Client: The target is the Cdc25 phosphatase Ibp1 from Dimargaritaceae.

Target sequence: MTSSAYITEYIDHDELARLVRDPSNVPGKDYLVIDVRTDDYAGGHIPHGLNVPAHQFRDFVPYILTNYATVPLFVVHCALSQVRGPKSARILREILADRAPTGPDAVKPQVKVLRGGITQWVQEYRNDAQLIAEFDHELWDGERDY

Starting minibinder: SKEKKRFIRELKRLIKGLEKLYKEVEKEKKDPEKLEEILKKIKEVKKKAEKLLKEVKKAKKIDIEETAYDVDLLFDELDDVDDEFEKVLSQ

Predicted complex (target, then binder):
């Protein structure tokens, strides 16, 4: 029997936006967004998620498993979702695969990467306060330097 | 283009983050051989970031997917160096 290569599973921005806009979906219960940006976090983020810098991510997984044990969907992203996001999602998925489900409400959570990262999210939703917290348009448009 | 301006801003953020980390590493006195290795890695990542920034500024058209990968990879390299420094601090 051969093991298959792990494949990054993606969620597109429009599907995540529908989840976030639907008041029947409770963040931290029905889904959790995890933003793994570090120095590049400022200027806007998806509301109600966690910011867990990528280099701390493996050490933070026990907290996620304890506090979000029944969450069926984790959405991981970075600025562009090309390196830090997929790396962090793989770590979470591997750790989840190594443990048995616990309790009668246990689910096998999905771990997906937001395609295009926060950069595409802001491009699509910059004028929607339901979908972006703490937005700084001057930073995103390059009108103000750091 | 908006994507080009965003890449330029992210690369400038990265370079400033590397400069800040460099200064923090210079202040530390523990494990000078490891700190010298860390300073060298910071310089290498900064040089890569400065090269990419110059290329993005000069290009009339950029490959958005390739550039996004390259920018994210540089942030991953910064995160790796930051982790190495945190290990020195925790000794």
């Amino acid at each position: 029997m051969t093991s298959s290569a792990y494949i990054t599973e993606y969620i597109d921005h429009d599907e995540l936006a529908r989840l976030v806009r639907d008041p029947s979906n409770v963040p931290g219960k029905d889904y959790l967004v995890i933003d793994v940006r570090t120095d590049d976090y400022a200027g806007g983020h998806i509301p109600h998620g966690l910011n867990v810098p990528a280099h701390q991510f493996r050490d933070f997984v026990p907290y996620i498993l304890t506090n979000y044990a029944t969450v069926p969907l984790f959405v991981v992203h970075c600025a562009l979702s090309q390196v830090r996001g997929p790396k962090s999602a793989r770590i979470l998925r591997e750790i989840l695969a190594d443990r048995a489900p616990t309790g009668p409400d246990a689910v096998k959570p999905q771990v997906k990467v937001l395609r295009g990262g926060i950069t595409q999210w802001v491009q699509e939703y910059r004028n929607d306060a339901q979908l972006i917290a703490e937005f700084d348009h001057e930073l995103w448009d390059g009108e103000r330097d750091y | 283009s908006k994507e080009k301006k965003r890449f330029i801003r992210e690369l400038k953020r990265l370079i400033k983050g590397l400069e800040k980390l460099y200064k923090e590493v210079e202040k530390e006195k523990k494990d000078p051989e490891k700190l010298e290795e860390i300073l060298k890695k910071i310089k290498e990542v900064k040089k890569k970031a400065e090269k990419l920034l110059k290329e993005v500024k000069k290009a009339k058209k950029i490959d958005i997917e390739e550039t996004a990968y390259d920018v994210d990879l540089l942030f991953d390299e910064l995160d790796d160096v930051d982790d190495e420094f945190e290990k020195v601090l925790s000794q």

Consultant: Every structure and every effect on binding here is a computational prediction, not a measurement.

Client: The first step is p.Asp72Ser, in binder helix 3. Asp72 hydrogen-bonds to the backbone of target Ser81, Gln82 and Val83 and forms a salt bridge with Arg84. Is the predicted effect on affinity enhancing, neutral or detrimental?

Consultant: Detrimental, so the starting design remains the current lead. The variant has no reliable placement on the target. Serine is shorter and uncharged, and probably cannot hold both the loop backbone and the arginine.

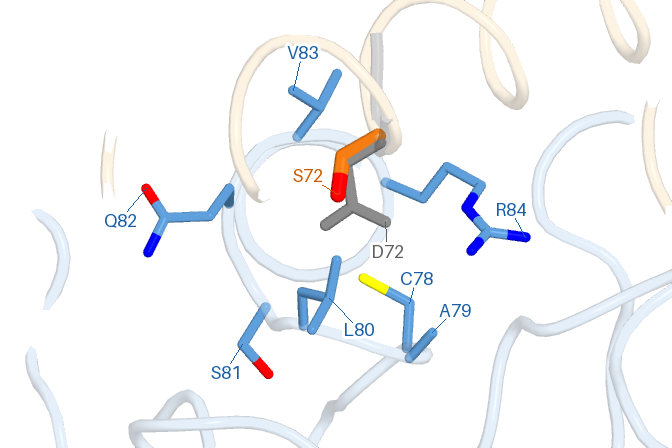
Binder p.Asp72Ser is overlaid on the earlier pose beside target Cys78 to Arg84, with the old side chain gray, the new one orange and target residues blue. Each close-up shows one of several predicted models, with close polar atoms joined by dashes; a bond that most other predictions lack is treated as absent in the text.

Client: Next come p.Arg9Trp in helix 1 and p.Ala68Leu in helix 3. Binder Arg9 bonds to the backbone of target Gly142 and Arg144 and pairs with Asp145, while binder Ala68 rests on target Leu80. Do they tighten or loosen the modelled complex?

Consultant: They loosen it, and both are dropped. No dependable pose emerges. Either larger side chain might crowd its target loop, but their effects cannot be separated.

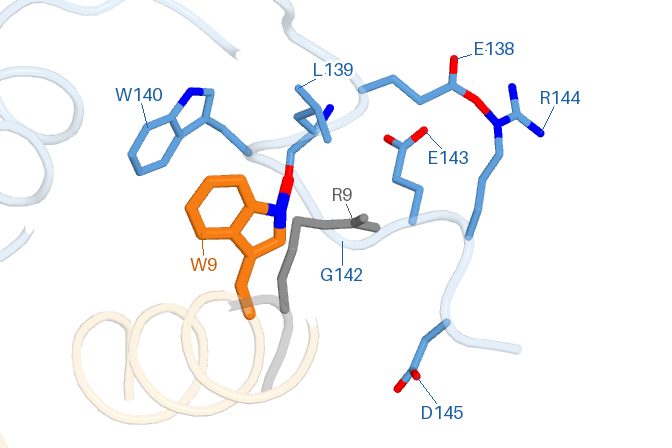
Binder p.Arg9Trp is shown with target Leu139, Trp140 and Gly142 to Asp145.

Client: Suppose p.Asp82Lys were present, in helix 3, where Asp82 only grazes target His55. Would you expect a poorer binder?

Consultant: No, a better one, and it becomes the current lead. Lys82 forms a salt bridge with target Asp39 and lies against His55. Reversing the charge probably suits this acidic target loop.

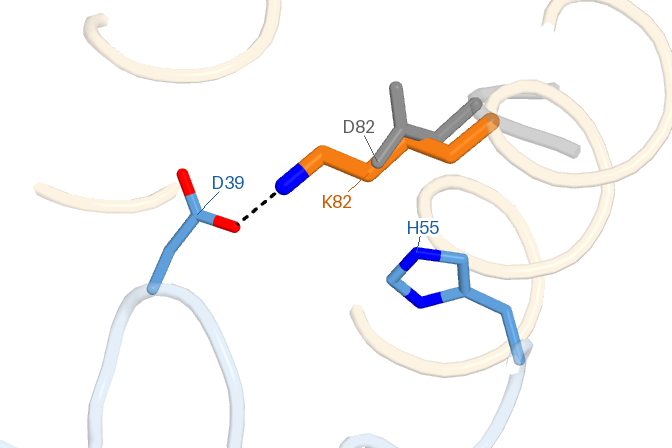
Binder p.Asp82Lys is shown with target Asp39 and His55.

Client: How would you classify the predicted effect of p.Ile8Lys with p.Arg9Lys? In helix 1, Ile8 has no lasting target contact, while Arg9 now bonds to the backbone of target Leu139 and leans on Trp140.

Consultant: Neutral, so neither is kept. Lys8 makes no lasting contact either, and Lys9 bonds to the backbone of target Leu139 and Arg144. Lysine apparently stands in for arginine as a donor to backbone carbonyls.

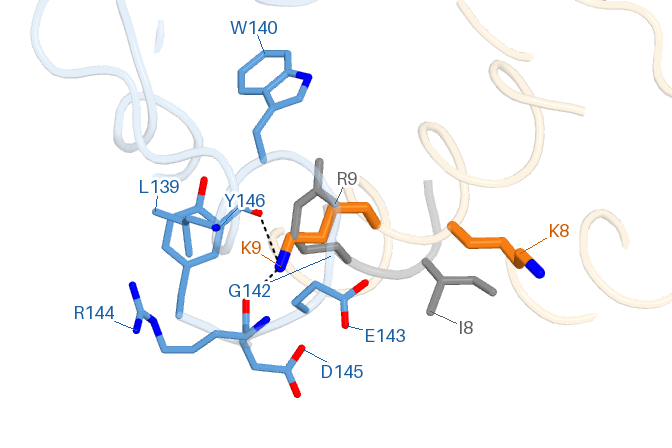
Binder p.Arg9Lys and p.Ile8Lys are shown with target Leu139, Trp140 and Gly142 to Tyr146.

Client: Binder Arg13, in helix 1, lies against target Asp40. In the model, does p.Arg13Asn tighten or loosen the complex?

Consultant: Neither, and the current lead stays. Asn13 touches target Tyr146 instead, as does binder Arg9, which looks like a roughly even trade.

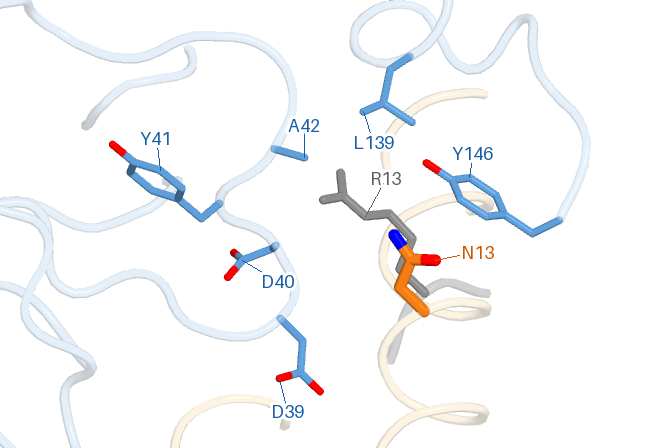
Binder p.Arg13Asn is shown with target Asp39, Asp40 and Tyr146.

Client: Binder Glu86, in helix 3, hydrogen-bonds to target His55. With p.Glu86Gly, would predicted binding be poorer?

Consultant: No, about as good as before, and the mutation is set aside. Gly86 has no stable contact. Binder Lys82 comes off target His55 while binder Asp83 settles against it. The glutamate's hydrogen bond seems dispensable.

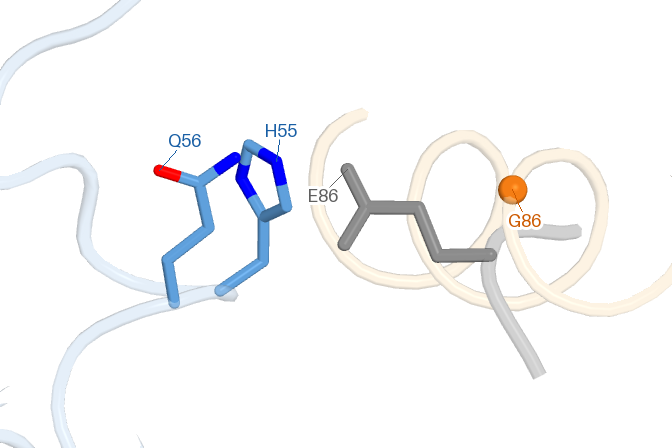
Binder p.Glu86Gly is shown with target His55 and Gln56.

Client: In the current lead, Asp72 bonds to the backbone of target Val83 and Arg84 and pairs with that arginine's charge. Is p.Asp72Tyr predicted to be enhancing, neutral or detrimental?

Consultant: Detrimental, so Asp72 stays. The pose is too uncertain to assign contacts. A neutral aromatic ring probably fits poorly where a compact carboxylate accepts hydrogen bonds from backbone amides.

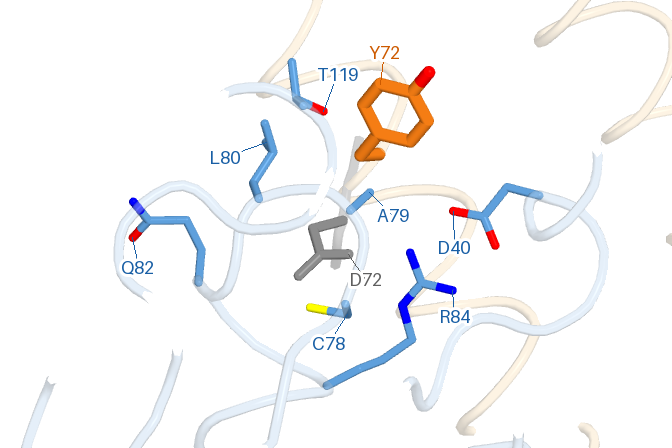
Binder p.Asp72Tyr is shown with target Cys78, Leu80, Gln82 and Arg84.

Client: This step combines p.Asp80Glu and p.Glu86Gln in helix 3. Asp80 has a salt bridge to target Lys87, and Glu86 bonds to target His55. Is the modelled complex tighter or looser?

Consultant: Neither; it is about unchanged, and the pair is not carried forward. Glu80 only brushes target Lys87, and Gln86 has no persistent partner. These polar links may be worth little because water competes for them.

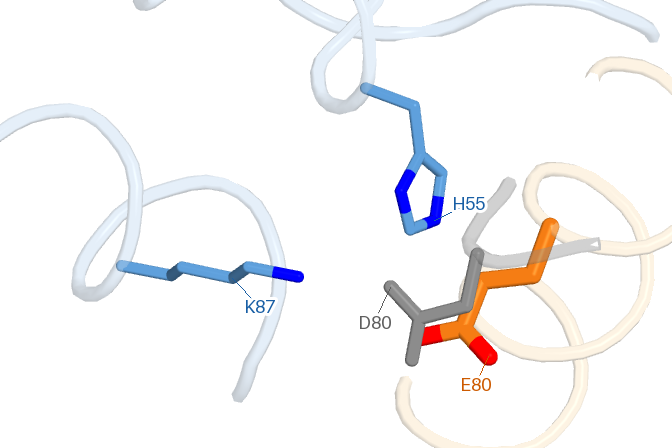
Binder p.Asp80Glu is shown with target His55 and Lys87.

Client: Suppose p.Asp72Trp replaced the aspartate that holds target Val83 and Arg84. Would you expect a poorer binder?

Consultant: Yes, a far poorer one, and the current lead stands. The model finds no convincing arrangement. The bulky indole offers neither the charge nor the acceptor oxygens that this loop appears to need.

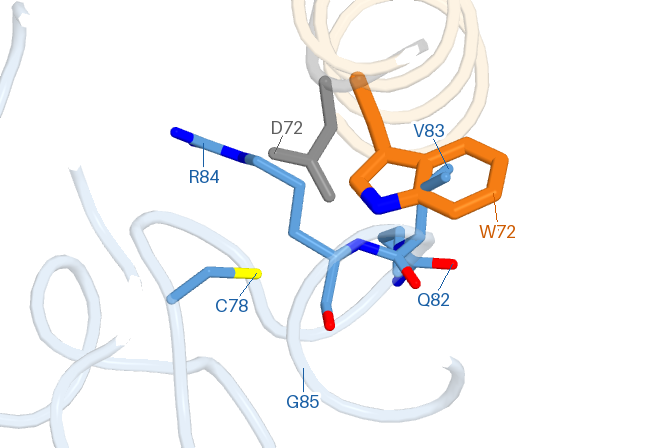
Binder p.Asp72Trp is overlaid on the earlier pose beside target Cys78 and Gln82 to Gly85.

Client: Take p.Arg13Ile, at the helix 1 arginine resting on target Asp40. How do you classify its computed effect on affinity?

Consultant: Strongly enhancing, and it joins Lys82 in the current lead. Ile13 nestles against target Asp39, Asp40 and Tyr146, and binder Ala68 gains contact with target Gln82. Arginine in the previous lead met only the Asp40 side, and asparagine only Tyr146. A branched hydrophobic side chain probably fills the space between those loops better.

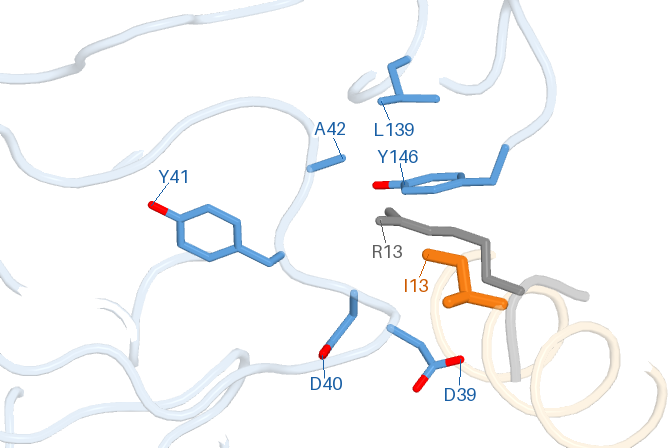
Binder p.Arg13Ile is shown with target Asp39, Asp40 and Tyr146.

Client: Binder Glu10, in helix 1, sits near the like charge of target Asp40. Does p.Glu10Leu tighten or loosen the modelled complex?

Consultant: It tightens it and is carried forward. Leu10 contacts target Asp40, Ala79 and Leu80. The likely benefit is twofold: a repulsion disappears, and nonpolar target surface gets covered.

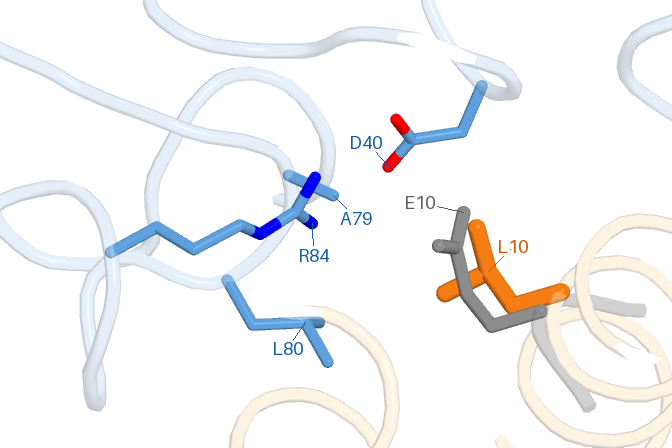
Binder p.Glu10Leu is shown with target Asp40, Ala79, Leu80 and Arg84.

Client: Suppose p.Arg9Lys and p.Asp79Val came together. Binder Arg9 currently bonds to target Tyr146 and the Trp140 backbone. Binder Asp79, in helix 3, bonds to target Thr38 and touches His55. Would predicted binding be poorer?

Consultant: No, better, and both enter the current lead. Lys9 bonds to the backbone of target Leu139, Gly142 and Arg144, while Val79 sits against target Ala54, His55 and Arg84. Binder Lys16 also gains contact with target Asp145. Valine's nonpolar packing may help, but this step isolates neither mutation.

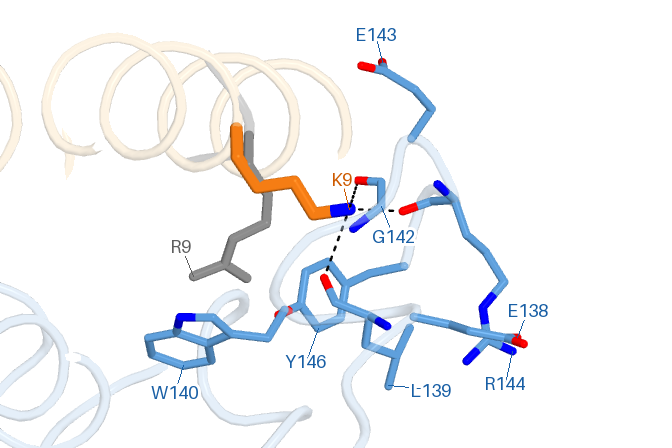
Binder p.Arg9Lys is shown with target Leu139, Trp140, Gly142, Arg144 and Tyr146.

Client: Binder Leu10 now covers target Ala79 and Leu80. Is p.Leu10Met enhancing, neutral or detrimental in the prediction?

Consultant: Detrimental, so leucine stays. Met10 touches the same residues, so its own contacts don't explain the result. Elsewhere, binder Arg6 loses target Thr119 and binder Lys16 loses its packing against target Asp145. The more flexible methionine may seat helix 1 less well.

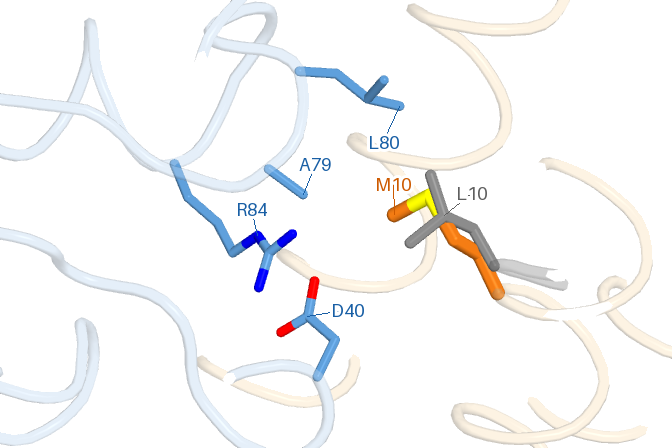
Binder p.Leu10Met is shown with target Asp40, Ala79, Leu80 and Arg84.

Client: Binder Arg6, in helix 1, lies against target Thr119 and Trp140, near the like charge of Arg37. Does p.Arg6Phe tighten or loosen the computed complex?

Consultant: It loosens it and is dropped. Phe6 keeps both packing partners, but binder Lys9 loses its bond to target Arg144, and binder Leu10 loses target Ala79. The rigid ring may shift the helix enough to outweigh any relief from repulsion.

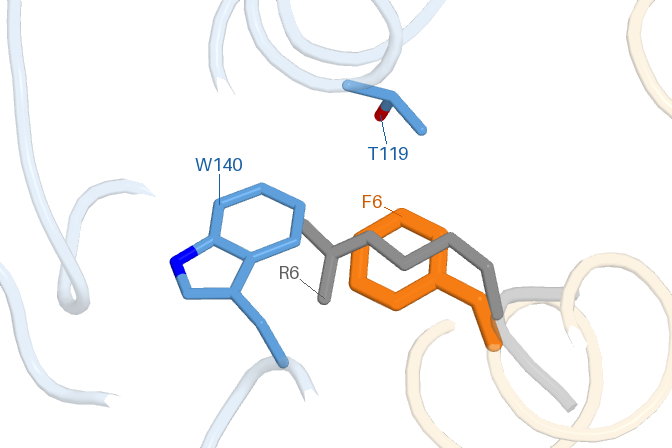
Binder p.Arg6Phe is shown with target Thr119 and Trp140.

Client: Consider p.Lys9His with p.Val79Ala. Lys9 bonds to the target backbone at Leu139, Gly142 and Arg144, and Val79 meets target Ala54, His55 and Arg84. Would you expect a poorer binder?

Consultant: No, about as good as before, though the current lead is retained. His9 keeps the bond to target Leu139 and touches Gly142, and Ala79 keeps only target His55. Both positions seem to have some latitude, unless the effects cancel.

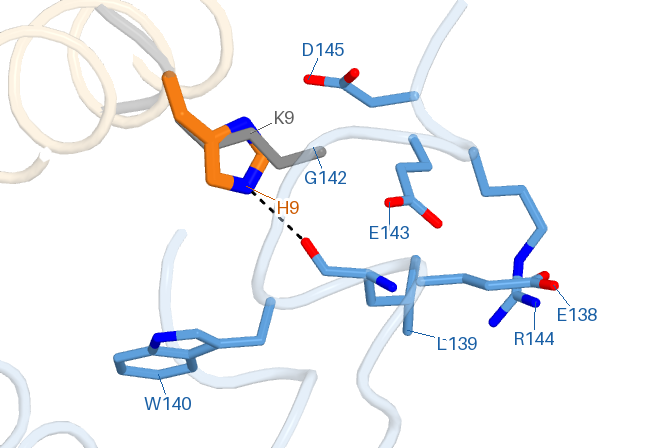
Binder p.Lys9His is shown with target Leu139, Gly142 and Arg144.

Client: Next are p.Tyr69Glu and p.Glu86Ile, in helix 3. Tyr69 rests on target Gln82 and Val83, and Glu86 bonds to target His55 and Gln56. How do you classify the predicted effect?

Consultant: Detrimental, and neither is kept. Both new side chains merely skim the target. Since binder position 86 tolerates glycine and glutamine, losing the tyrosine's broad packing surface is the likelier cause, though isoleucine could contribute.

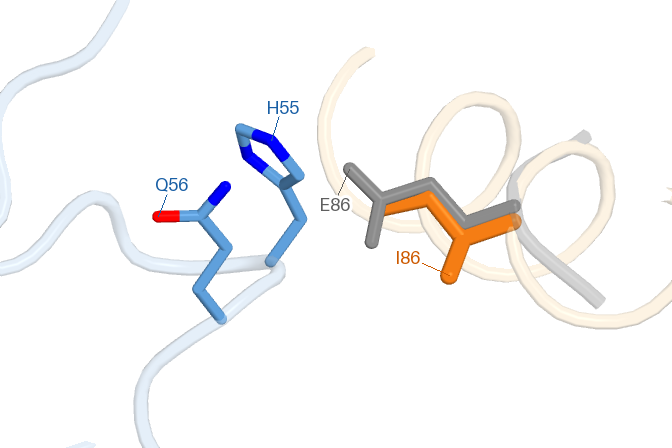
Binder p.Glu86Ile is shown with target His55 and Gln56.

Client: What about p.Ile13Leu with p.Asp72Pro? Ile13 touches target Asp39, Asp40 and Tyr146, and Asp72 bonds to the target backbone from Gln82 to Arg84. Does the modelled complex tighten or loosen?

Consultant: It loosens greatly, and both are discarded. There is no trustworthy pose to inspect. Proline removes the carboxylate and tends to disrupt helices, making it the main suspect, while leucine's own effect is unknown.

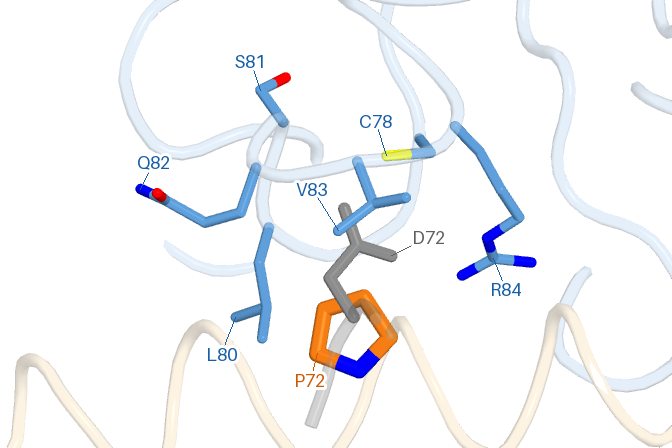
Binder p.Asp72Pro is shown with target Cys78 and Leu80 to Arg84.

Client: Suppose p.Lys9His accompanied p.Asp72Pro, changing the residues that grip the target backbone around Gly142 and Val83, respectively. Would predicted binding be poorer?

Consultant: Yes, far poorer, so the current lead holds. His9 still bonds to target Leu139, but Pro72 only rests on target Val83, without hydrogen bonds or a salt bridge. Binder Val71 also loses target Leu80. Histidine is tolerated alongside p.Val79Ala, which again points toward proline.

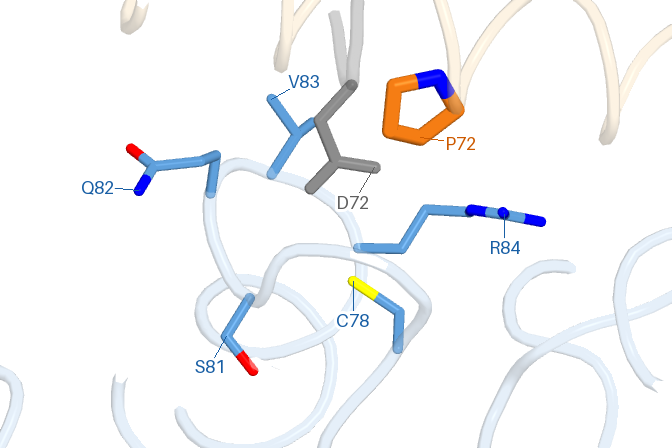
Binder p.Asp72Pro is shown with target Cys78 and Ser81 to Arg84.

Client: Which design ranks best overall?

Consultant: The one carrying p.Arg9Lys, p.Glu10Leu, p.Arg13Ile, p.Asp79Val and p.Asp82Lys. It is predicted to bind far better than the start, with a confidently modelled interface.

Its sequence: SKEKKRFIKLLKILIKGLEKLYKEVEKEKKDPEKLEEILKKIKEVKKKAEKLLKEVKKAKKIDIEETAYDVDLLFDELVDVKDEFEKVLSQ

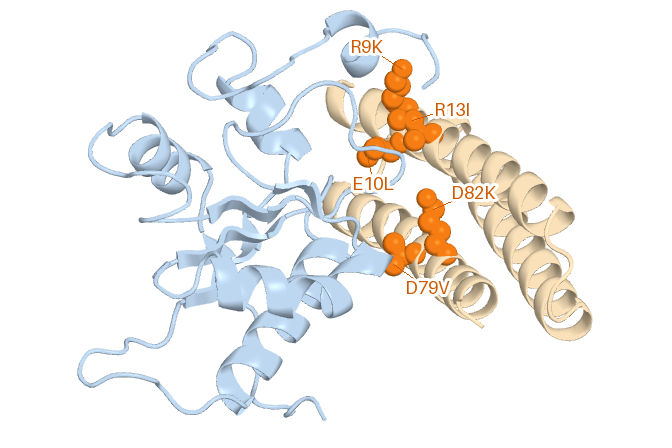
The whole final complex shows the target in pale blue and the binder in pale orange, with side chains that differ from the start as orange spheres.

Client: So what does this target want from a binder?

Consultant: Above all, the predictions favor aspartate at binder position 72, where a short, negative side chain meets the target backbone from Gln82 to Arg84 and pairs with Arg84. Around it, binder Phe7, Tyr69, Val71, Leu73 and Phe75 cover the same target loop, although none is tested alone.

In helix 1, they favor aliphatic side chains: isoleucine at 13, between target Asp40 and Tyr146, and leucine at 10, over target Ala79 and Leu80. Binder position 6 does better with arginine than phenylalanine, and position 9 appears to accept arginine, lysine or histidine as a donor to the target backbone.

In helix 3, they favor lysine at 82, opposite target Asp39, and appear to accept a small nonpolar residue at 79. The polar contacts of binder positions 80 and 86 seem to matter less.

The predictions argue against acidic binder residues facing target Asp39 and Asp40, methionine at binder position 10 and probably glutamate at 69. They also disfavor added bulk at 9 and 68 together and, most consistently, replacing binder Asp72.